Reading a Charged and Greasy Surface: Mutations in a Minibinder Against DinB

How does a small protein hold a surface that is greasy in one place and strongly charged in the next? The site here, on the bacterial damage-inducible protein DinB, sets that problem. Its helices offer nonpolar side chains, histidines that can hydrogen-bond, and small alanines that leave little to grip. Around them, loops carry several positive charges and a glycine with no side chain at all. A binder must match each patch with suitable chemistry while keeping its own shape. The binder is a 92-residue helical minibinder, changed by one or two mutations at a time, with each variant compared with the current lead. Everything said here about structure and binding comes from computer prediction; nothing was measured at the bench.

Target sequence: MSALTETWQIHNRINIYLLDAIEEAHLTDTLSSKGRNVGEQFAHINNVRLMWLKAADASLLEGLPKIEKGNISKENLTDAMNRSAAAIEQLFDRSVDGKIKGFKPHATAFLGYLISHESHHRGQIMLALKQSGHPVSQKVQYGIWEWGVR
Starting binder sequence: SKEEYLKKAKKLAKELDPEEKKVLITVFSMILNGEFLSGEEIEASAEIISYSEKLYDFFYEVAEEIEDEIEDNEPEFYNILNIARDYKRKRR

In silico complex, binder last:
Amino acid sequence: MSALTETWQIHNRINIYLLDAIEEAHLTDTLSSKGRNVGEQFAHINNVRLMWLKAADASLLEGLPKIEKGNISKENLTDAMNRSAAAIEQLFDRSVDGKIKGFKPHATAFLGYLISHESHHRGQIMLALKQSGHPVSQKVQYGIWEWGVR
Amino acid sequence: SKEEYLKKAKKLAKELDPEEKKVLITVFSMILNGEFLSGEEIEASAEIISYSEKLYDFFYEVAEEIEDEIEDNEPEFYNILNIARDYKRKRR
């Protein structure tokens, strides 16, 4: 298993660890009346993975439904994100000469992009929860940094 | 707003040739409706945008003004613009 693939797997487990710590009722927490709520932020993370799969290798998109606003739940988010992560893992495994079709410059940068993008939204999720009076515990706040454990 | 930029897109379409108009509809619909494009559609769209100052300027304005109103496709949209900029740069 490559370092790219292992790093991606760890990153996805960190996102799932956070999602698992969030109560179902708090998926509707938001930073503002016009922005994505917590659940929509996770749905966005997943659906952007599907966008990149469509661009890079549409065969890996088979059976991966986009999460619509009417289908947001912890169960559906968890299932979708684990499945889209597995598809992205295969995209890394199939990459030729370290390249990802539709993305420049190379697979390592693509991994960095996905982690950066999803961590950006994880920050918005954490803030939305905190401002709504539902901060995750300190254990969870530290736990999302424990890449050697998840 | 989305409504404002939809009106601007309709006005712009009157000034575009058929190929440019197709790209305007495809990319703007992707932005507003969350449709995913294939890699081939991305490359073709980016190439046309790279040759069309009208499309390039319009989509650059869209990127700056309505990011919060774009569905899940803002990363794909930004990627198309990055590829278009690459095409322009390589021609210099």

On the target, the greasy patch includes Val48, Leu50, Met51 and Trp52, with His44, Tyr113 and His117 nearby. Ala55 and Ala58 are the small residues. Arg36, Lys54, Lys66, Lys101 and Lys104 supply positive charge, and Gly102 sits among the loop lysines.

Imagine a version of this binder that differs from the starting design only by P75E, in helix 5. How would its affinity for the target compare? It is predicted to be far higher, and P75E becomes the current lead. The starting design could not be placed on the target with confidence, so Pro75 has no reliable contacts to describe. In the new model, the binder's Glu75 hydrogen-bonds to the target's His44 and His117 and rests against Val48. A likely reason is that glutamate offers a polar group to the histidines, which proline's side chain cannot.

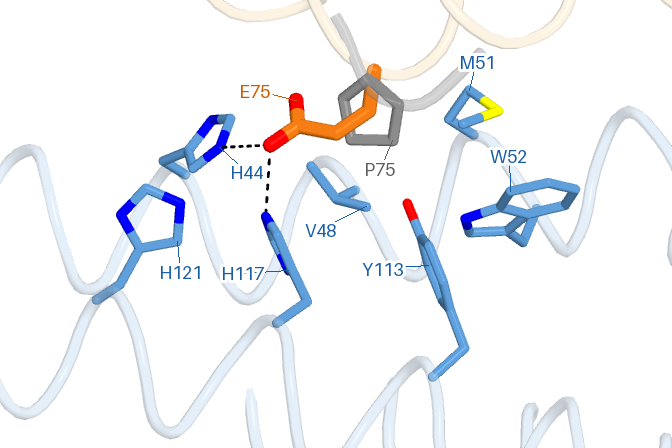
Close-up of P75E, with the old side chain in gray, the new one in orange and the target's His44, Val48, Met51, Trp52, Tyr113, His117 and His121 in blue. Throughout, dashed lines are the polar contacts of just the one model drawn; the text counts only contacts that most of the models share.

Is binding lost when M30K is added in helix 2? No, the model expects it to improve, and M30K is carried forward. Neither Met30 nor Lys30 makes a steady contact with the target, so the gain does not come from a new grip at this position. Elsewhere, the binder's Asp72 now packs against the target's Asn47 but gives up a salt bridge with Arg36, while Phe36 loses its packing on Lys54 and Lys66. These shifts do not explain the improvement.

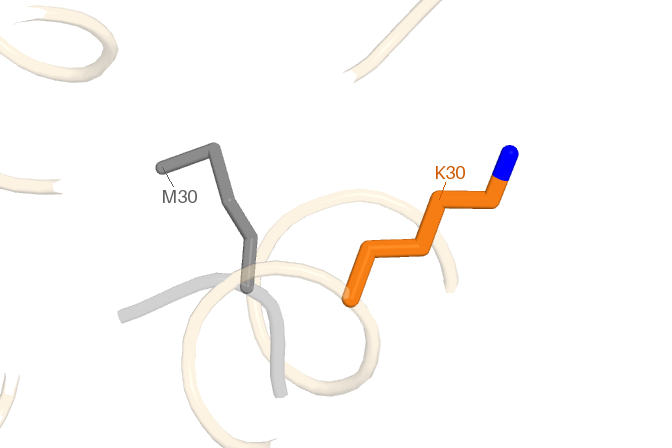
Close-up of M30K, where no target residue is close enough to be drawn.

What does the pair I42V+E75G, in helices 3 and 5, do to affinity for the target? It lowers it greatly, by prediction, so the lead stays as it was. Ile42 had packed against the target's Ala55, and Val42 has no steady contact. Glu75 had packed on Val48 and Met51 and hydrogen-bonded to His117; Gly75 only grazes Met51. Both mutations remove side-chain bulk, which probably contributes, but the pair cannot show how much each one costs.

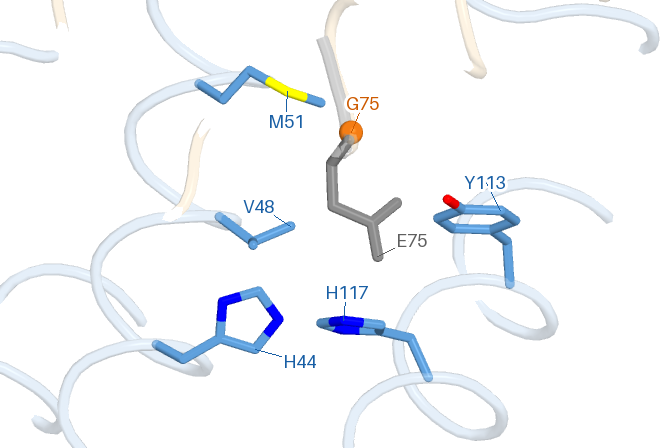
Close-up of E75G, with the target's His44, Val48, Met51, Tyr113 and His117.

Suppose the only difference from the current lead is E76Q, in helix 5. Would the variant bind more tightly or less? Less tightly, according to the prediction, and the mutation is not kept. Glu76 packs on the target's Met51, and so does Gln76, so the direct contact barely distinguishes them. Nearby, the binder's Phe36 trades packing on Asn47 and a backbone hydrogen bond to Lys54 for packing on Lys54, while Gly39 gains a backbone-to-backbone bond with Ala55. The contacts leave the decline unexplained.

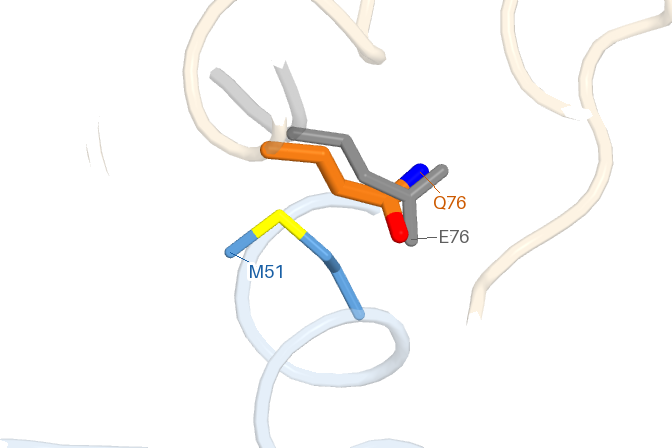
Close-up of E76Q, with the target's Met51.

Does binding survive F36G, in the loop before helix 3? Poorly: a large decline is predicted, and Phe36 stays. The binder's Phe36 packs on the target's Asn47, Leu50 and Met51, and its backbone hydrogen-bonds to Lys54. Gly36 does little more than brush Lys54. New contacts do appear, including a hydrogen bond from Asn79's side chain to the backbone of Gly102, but Ile42 loses its packing on Ala55. The likeliest reason is the loss of a large aromatic side chain from a greasy patch.

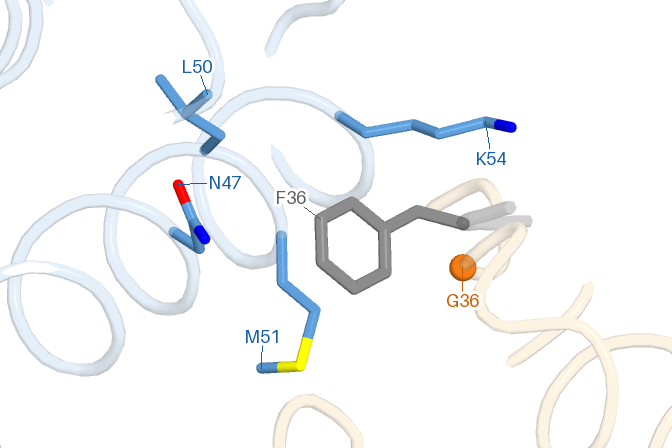
Close-up of F36G, with the target's Asn47, Leu50, Met51 and Lys54.

What happens to affinity with S38R+E76M, one mutation in the loop and one in helix 5? It is predicted to rise, and both mutations join the current lead. Ser38 had only a glancing contact with the target's Lys54 and Ala55, and Arg38 does no better. Met76 keeps the packing on Met51 and adds Trp52. Leu37 also gains a backbone-to-backbone hydrogen bond with Ala55, while Phe36 shifts from Asn47 toward Lys54 and Lys66. A nonpolar side chain plausibly suits Met51 and Trp52, though the pair does not isolate either mutation's effect.

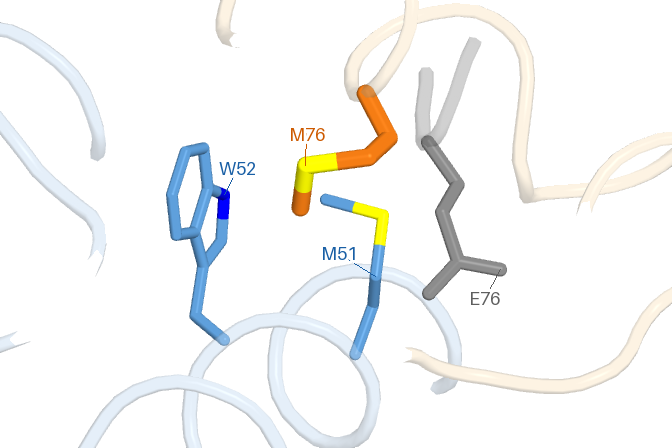
Close-up of E76M, with the target's Met51 and Trp52.

Picture the current lead with D68W+I83V, one mutation in a loop and the other in helix 5. How would its affinity compare? Higher, the model predicts, and both mutations are carried forward. Trp68, like Asp68 before it, has no steady contact with the target. Val83 keeps Ile83's packing on Lys104. The visible gains lie beside them: Asp72 forms a salt bridge with Arg36, and Asn82's side chain hydrogen-bonds to the backbone of Lys104. Glu71 loses a backbone hydrogen bond to Arg36. Which mutation helps, or whether both do, remains open.

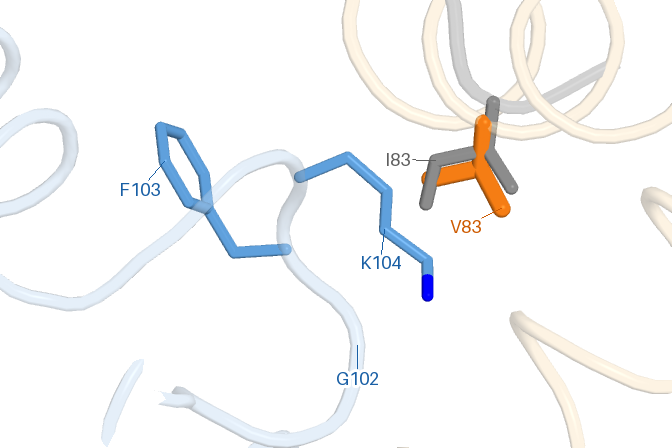
Close-up of I83V, with the target's Gly102, Phe103 and Lys104.

Is binding kept with L37Q, in the loop before helix 3? No, it is predicted to fall severely, and Leu37 remains. In the lead, Leu37 shares a backbone-to-backbone hydrogen bond with the target's Ala55; with Gln37, the model no longer settles on a trustworthy placement. Glutamine has a backbone too, so that bond alone does not explain the loss. The swap from a nonpolar to a polar side chain may matter, but the contacts do not show how.

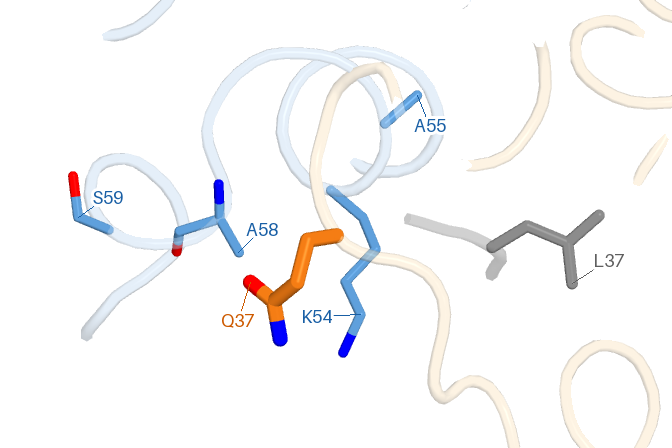
Close-up of L37Q, with the variant laid onto the earlier design's pose near the target's Lys54, Ala55, Ala58 and Ser59.

What does E40V+D72S, which changes helix 3 and a loop, do to affinity? It lowers it sharply in the prediction, and neither mutation is kept. Glu40 had formed a salt bridge with the target's Lys101. Asp72 had formed one with Arg36, along with hydrogen bonds and packing at His44 and Asn47. Val40 and Ser72 have no steady target contact. Removing two negative charges beside positive residues is a reasonable explanation, though the share owed to each is unknown. Packing by Ile42 and Glu43 on Gly102 also disappears.

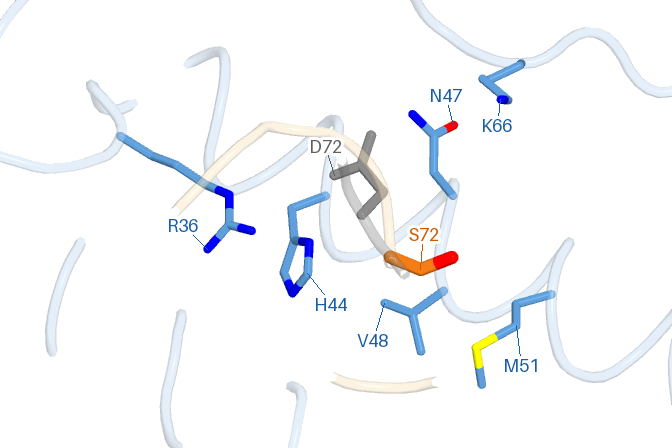
Close-up of D72S, with the target's Arg36, His44, Asn47, Val48, Met51 and Lys66.

Now let E40M, in helix 3, be the sole change to the current lead. Is the expected affinity higher or lower? Lower, so Glu40 stays in place. Its salt bridge with the target's Lys101 is gone, and Met40 scarcely meets that lysine. Glu75 also loses its hydrogen bond to His44. The simplest inference is that an uncharged side chain cannot replace glutamate's attraction to lysine.

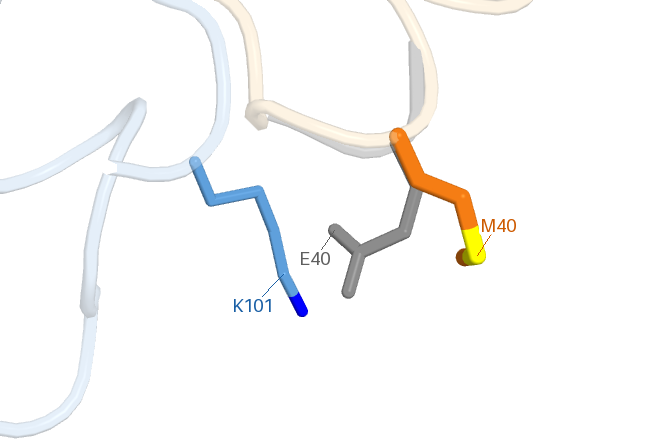
Close-up of E40M, with the target's Lys101.

Does binding hold up with F36W+R38S, two mutations in the same loop? No, a steep decline is predicted, and the lead is unchanged. Trp36 retains Phe36's packing on the target's Leu50, Met51 and Lys54 and even adds Lys66. Ser38, like Arg38, makes only marginal contact. The losses lie nearby: Leu37's backbone bond with Ala55 and the hydrogen bond from Asn82 to the backbone of Lys104. Tryptophan's greater size may disturb the loop, but the paired change prevents a firm assignment.

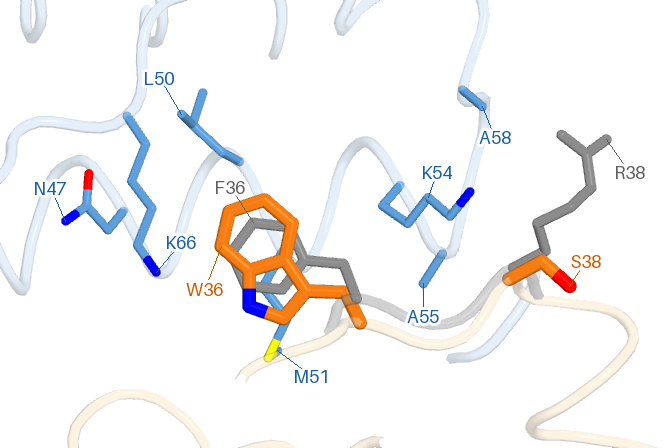
Close-up of F36W and R38S, with the target's Asn47, Leu50, Met51, Lys54, Ala55, Ala58 and Lys66.

What becomes of affinity with F36L+I42P, in the loop and helix 3? It is predicted to drop heavily, and both original residues stay. In the lead, Phe36 packs on the target's Leu50, Met51 and Lys54, while Ile42 packs on Ala55 and Gly102. The variant has no dependable modelled placement, so no new contacts can be compared. Proline commonly disrupts helices, which offers one possible reason, but the effect of F36L cannot be separated from it.

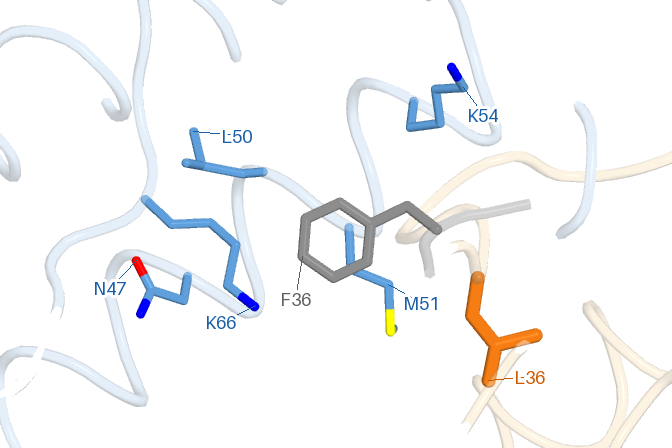
Close-up of F36L, with the variant laid onto the earlier design's pose near the target's Asn47, Leu50, Met51, Lys54 and Lys66.

Take the current lead and change only Glu75, by E75L. How does its affinity compare? About the same, the model suggests, so the lead keeps Glu75. Glutamate hydrogen-bonds to the target's His44 and His117 and packs on His117. Leu75 gives up the hydrogen bonds but packs on both Tyr113 and His117. Nonpolar packing may compensate for the lost polar contacts. Asp72 also switches its salt bridge from Arg36 to Lys66, exchanging one positive partner for another.

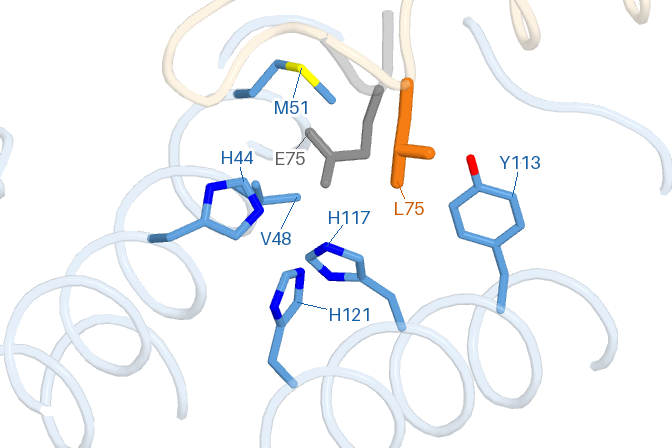
Close-up of E75L, with the target's His44, Val48, Met51, Tyr113, His117 and His121.

Is binding preserved with L37M+I42Q, across the loop and helix 3? No, the prediction is a large loss, and neither mutation is kept. Leu37's backbone had bonded to that of the target's Ala55, and Ile42 had packed on Ala55 and Gly102. With both changed, the model finds no convincing placement. Gln42 puts a polar side chain where a nonpolar one had packed, a plausible weakness, but Met37 could also contribute.

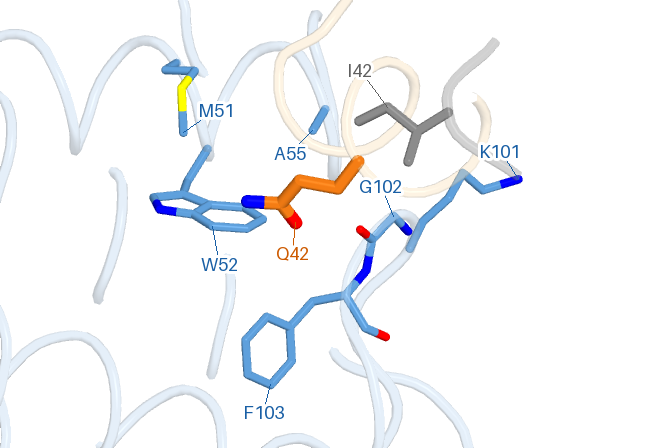
Close-up of I42Q, with the variant laid onto the earlier design's pose near the target's Met51, Trp52, Ala55, Lys101, Gly102 and Phe103.

What does K30I+E75P, in helices 2 and 5, do to affinity? It is predicted to reduce it greatly, so Lys30 and Glu75 remain. Position 30 still has no steady target contact. Pro75 packs on the target's Val48 and Met51 but loses Glu75's contacts with His44 and His117. Asp72's salt bridge with Arg36 also goes, despite new backbone hydrogen bonds to Arg36 from Glu69 and Glu71. Losing the histidine contacts may be part of the reason, but the two mutations are not separated.

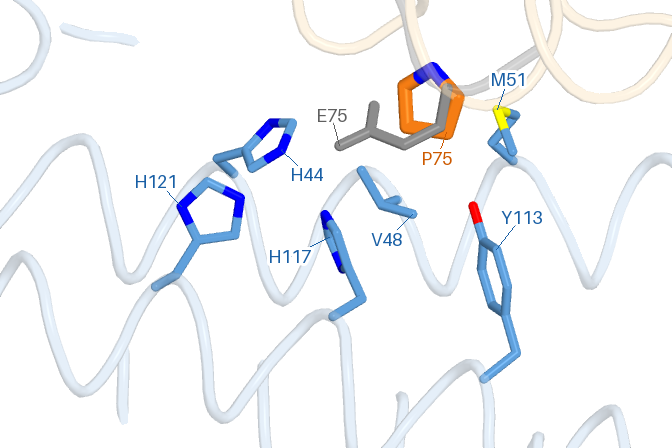
Close-up of E75P, with the target's His44, Val48, Met51, Tyr113, His117 and His121.

If I42W, in helix 3, were the one difference from the current lead, would affinity be higher? No, it is predicted to be far lower, and Ile42 stays. Ile42 packs on the target's Ala55 and Gly102; with Trp42, no reliable placement emerges. Tryptophan is much larger than isoleucine, so it may simply be too big for the space beside these two small residues.

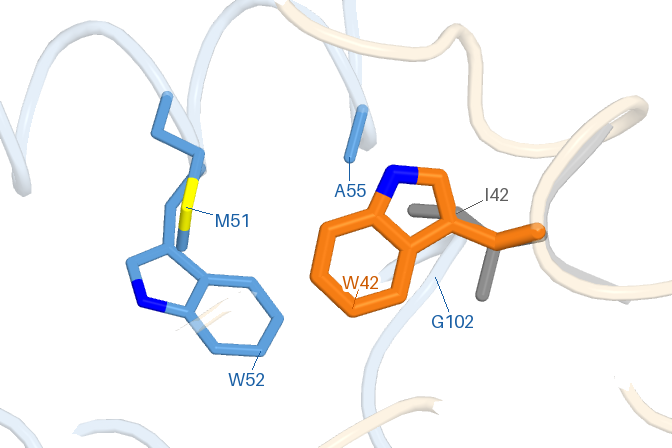
Close-up of I42W, with the target's Met51, Trp52, Ala55 and Gly102.

Is binding retained with N73M, in the loop before helix 5? Not well: a large fall is predicted, and Asn73 is kept. Asn73 lightly touches the target's Met51, whereas Met73 lightly touches Lys66, so the direct change is small. More is lost elsewhere: Leu37's backbone bond with Ala55, Ile42's packing on Gly102, and the hydrogen bond from Glu43's side chain to Gly102's backbone. Why a mutation at position 73 should disturb these contacts is not clear from the model.

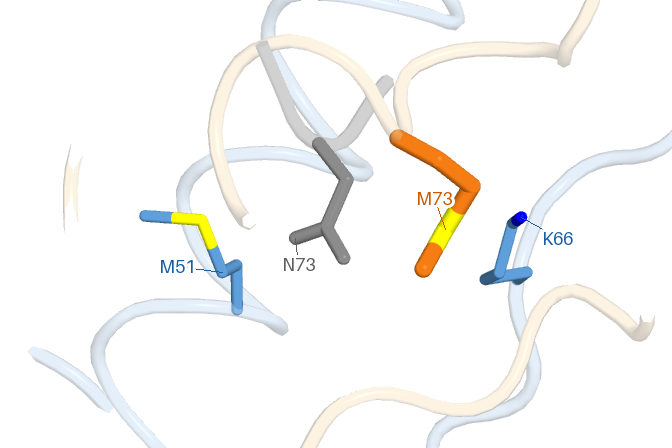
Close-up of N73M, with the target's Met51 and Lys66.

The overall best design is therefore the lead carrying P75E, M30K, S38R, E76M, D68W and I83V, with a predicted affinity far above that of the starting binder.

Final binder sequence: SKEEYLKKAKKLAKELDPEEKKVLITVFSKILNGEFLRGEEIEASAEIISYSEKLYDFFYEVAEEIEWEIEDNEEMFYNILNVARDYKRKRR

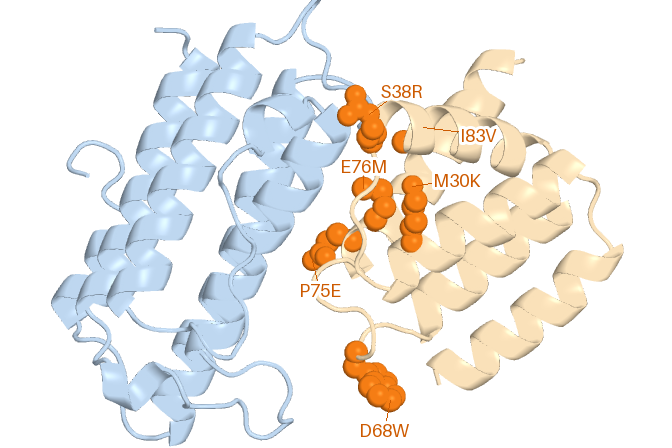
The whole final complex, with the target in pale blue, the binder in pale orange and the side chains that differ from the start as orange spheres.

What does this target want from a binder? The predictions favor a nonpolar core flanked by negative charge. At position 36, they favor phenylalanine against the target's Leu50, Met51 and Lys54. Glycine does badly alone, while tryptophan and leucine fail only in pairs, so the case against those two is weaker. At position 42, isoleucine suits the small Ala55 and Gly102; tryptophan fares badly alone, and valine, proline and glutamine do so in company. Leucine is favored at 37, where glutamine alone is costly.

Around this core, the predictions favor Glu40 facing Lys101, and probably Asp72 near Arg36, His44 and Asn47, although serine at 72 was tried only alongside E40V. Position 75 needs a side chain that reaches His117: glutamate and leucine perform about equally, while proline is much poorer than glutamate in the starting design and glycine appears only in a losing pair. Methionine at 76 looks promising against Met51 and Trp52, but arrives together with S38R. Asn73 is best left alone. The benefit of Lys30 has no visible cause at the interface, and those of Trp68 and Val83 remain entangled. Above all, the predictions advise against trimming the nonpolar contacts, crowding the small residues, or giving up negative charge beside the target's lysines and arginine.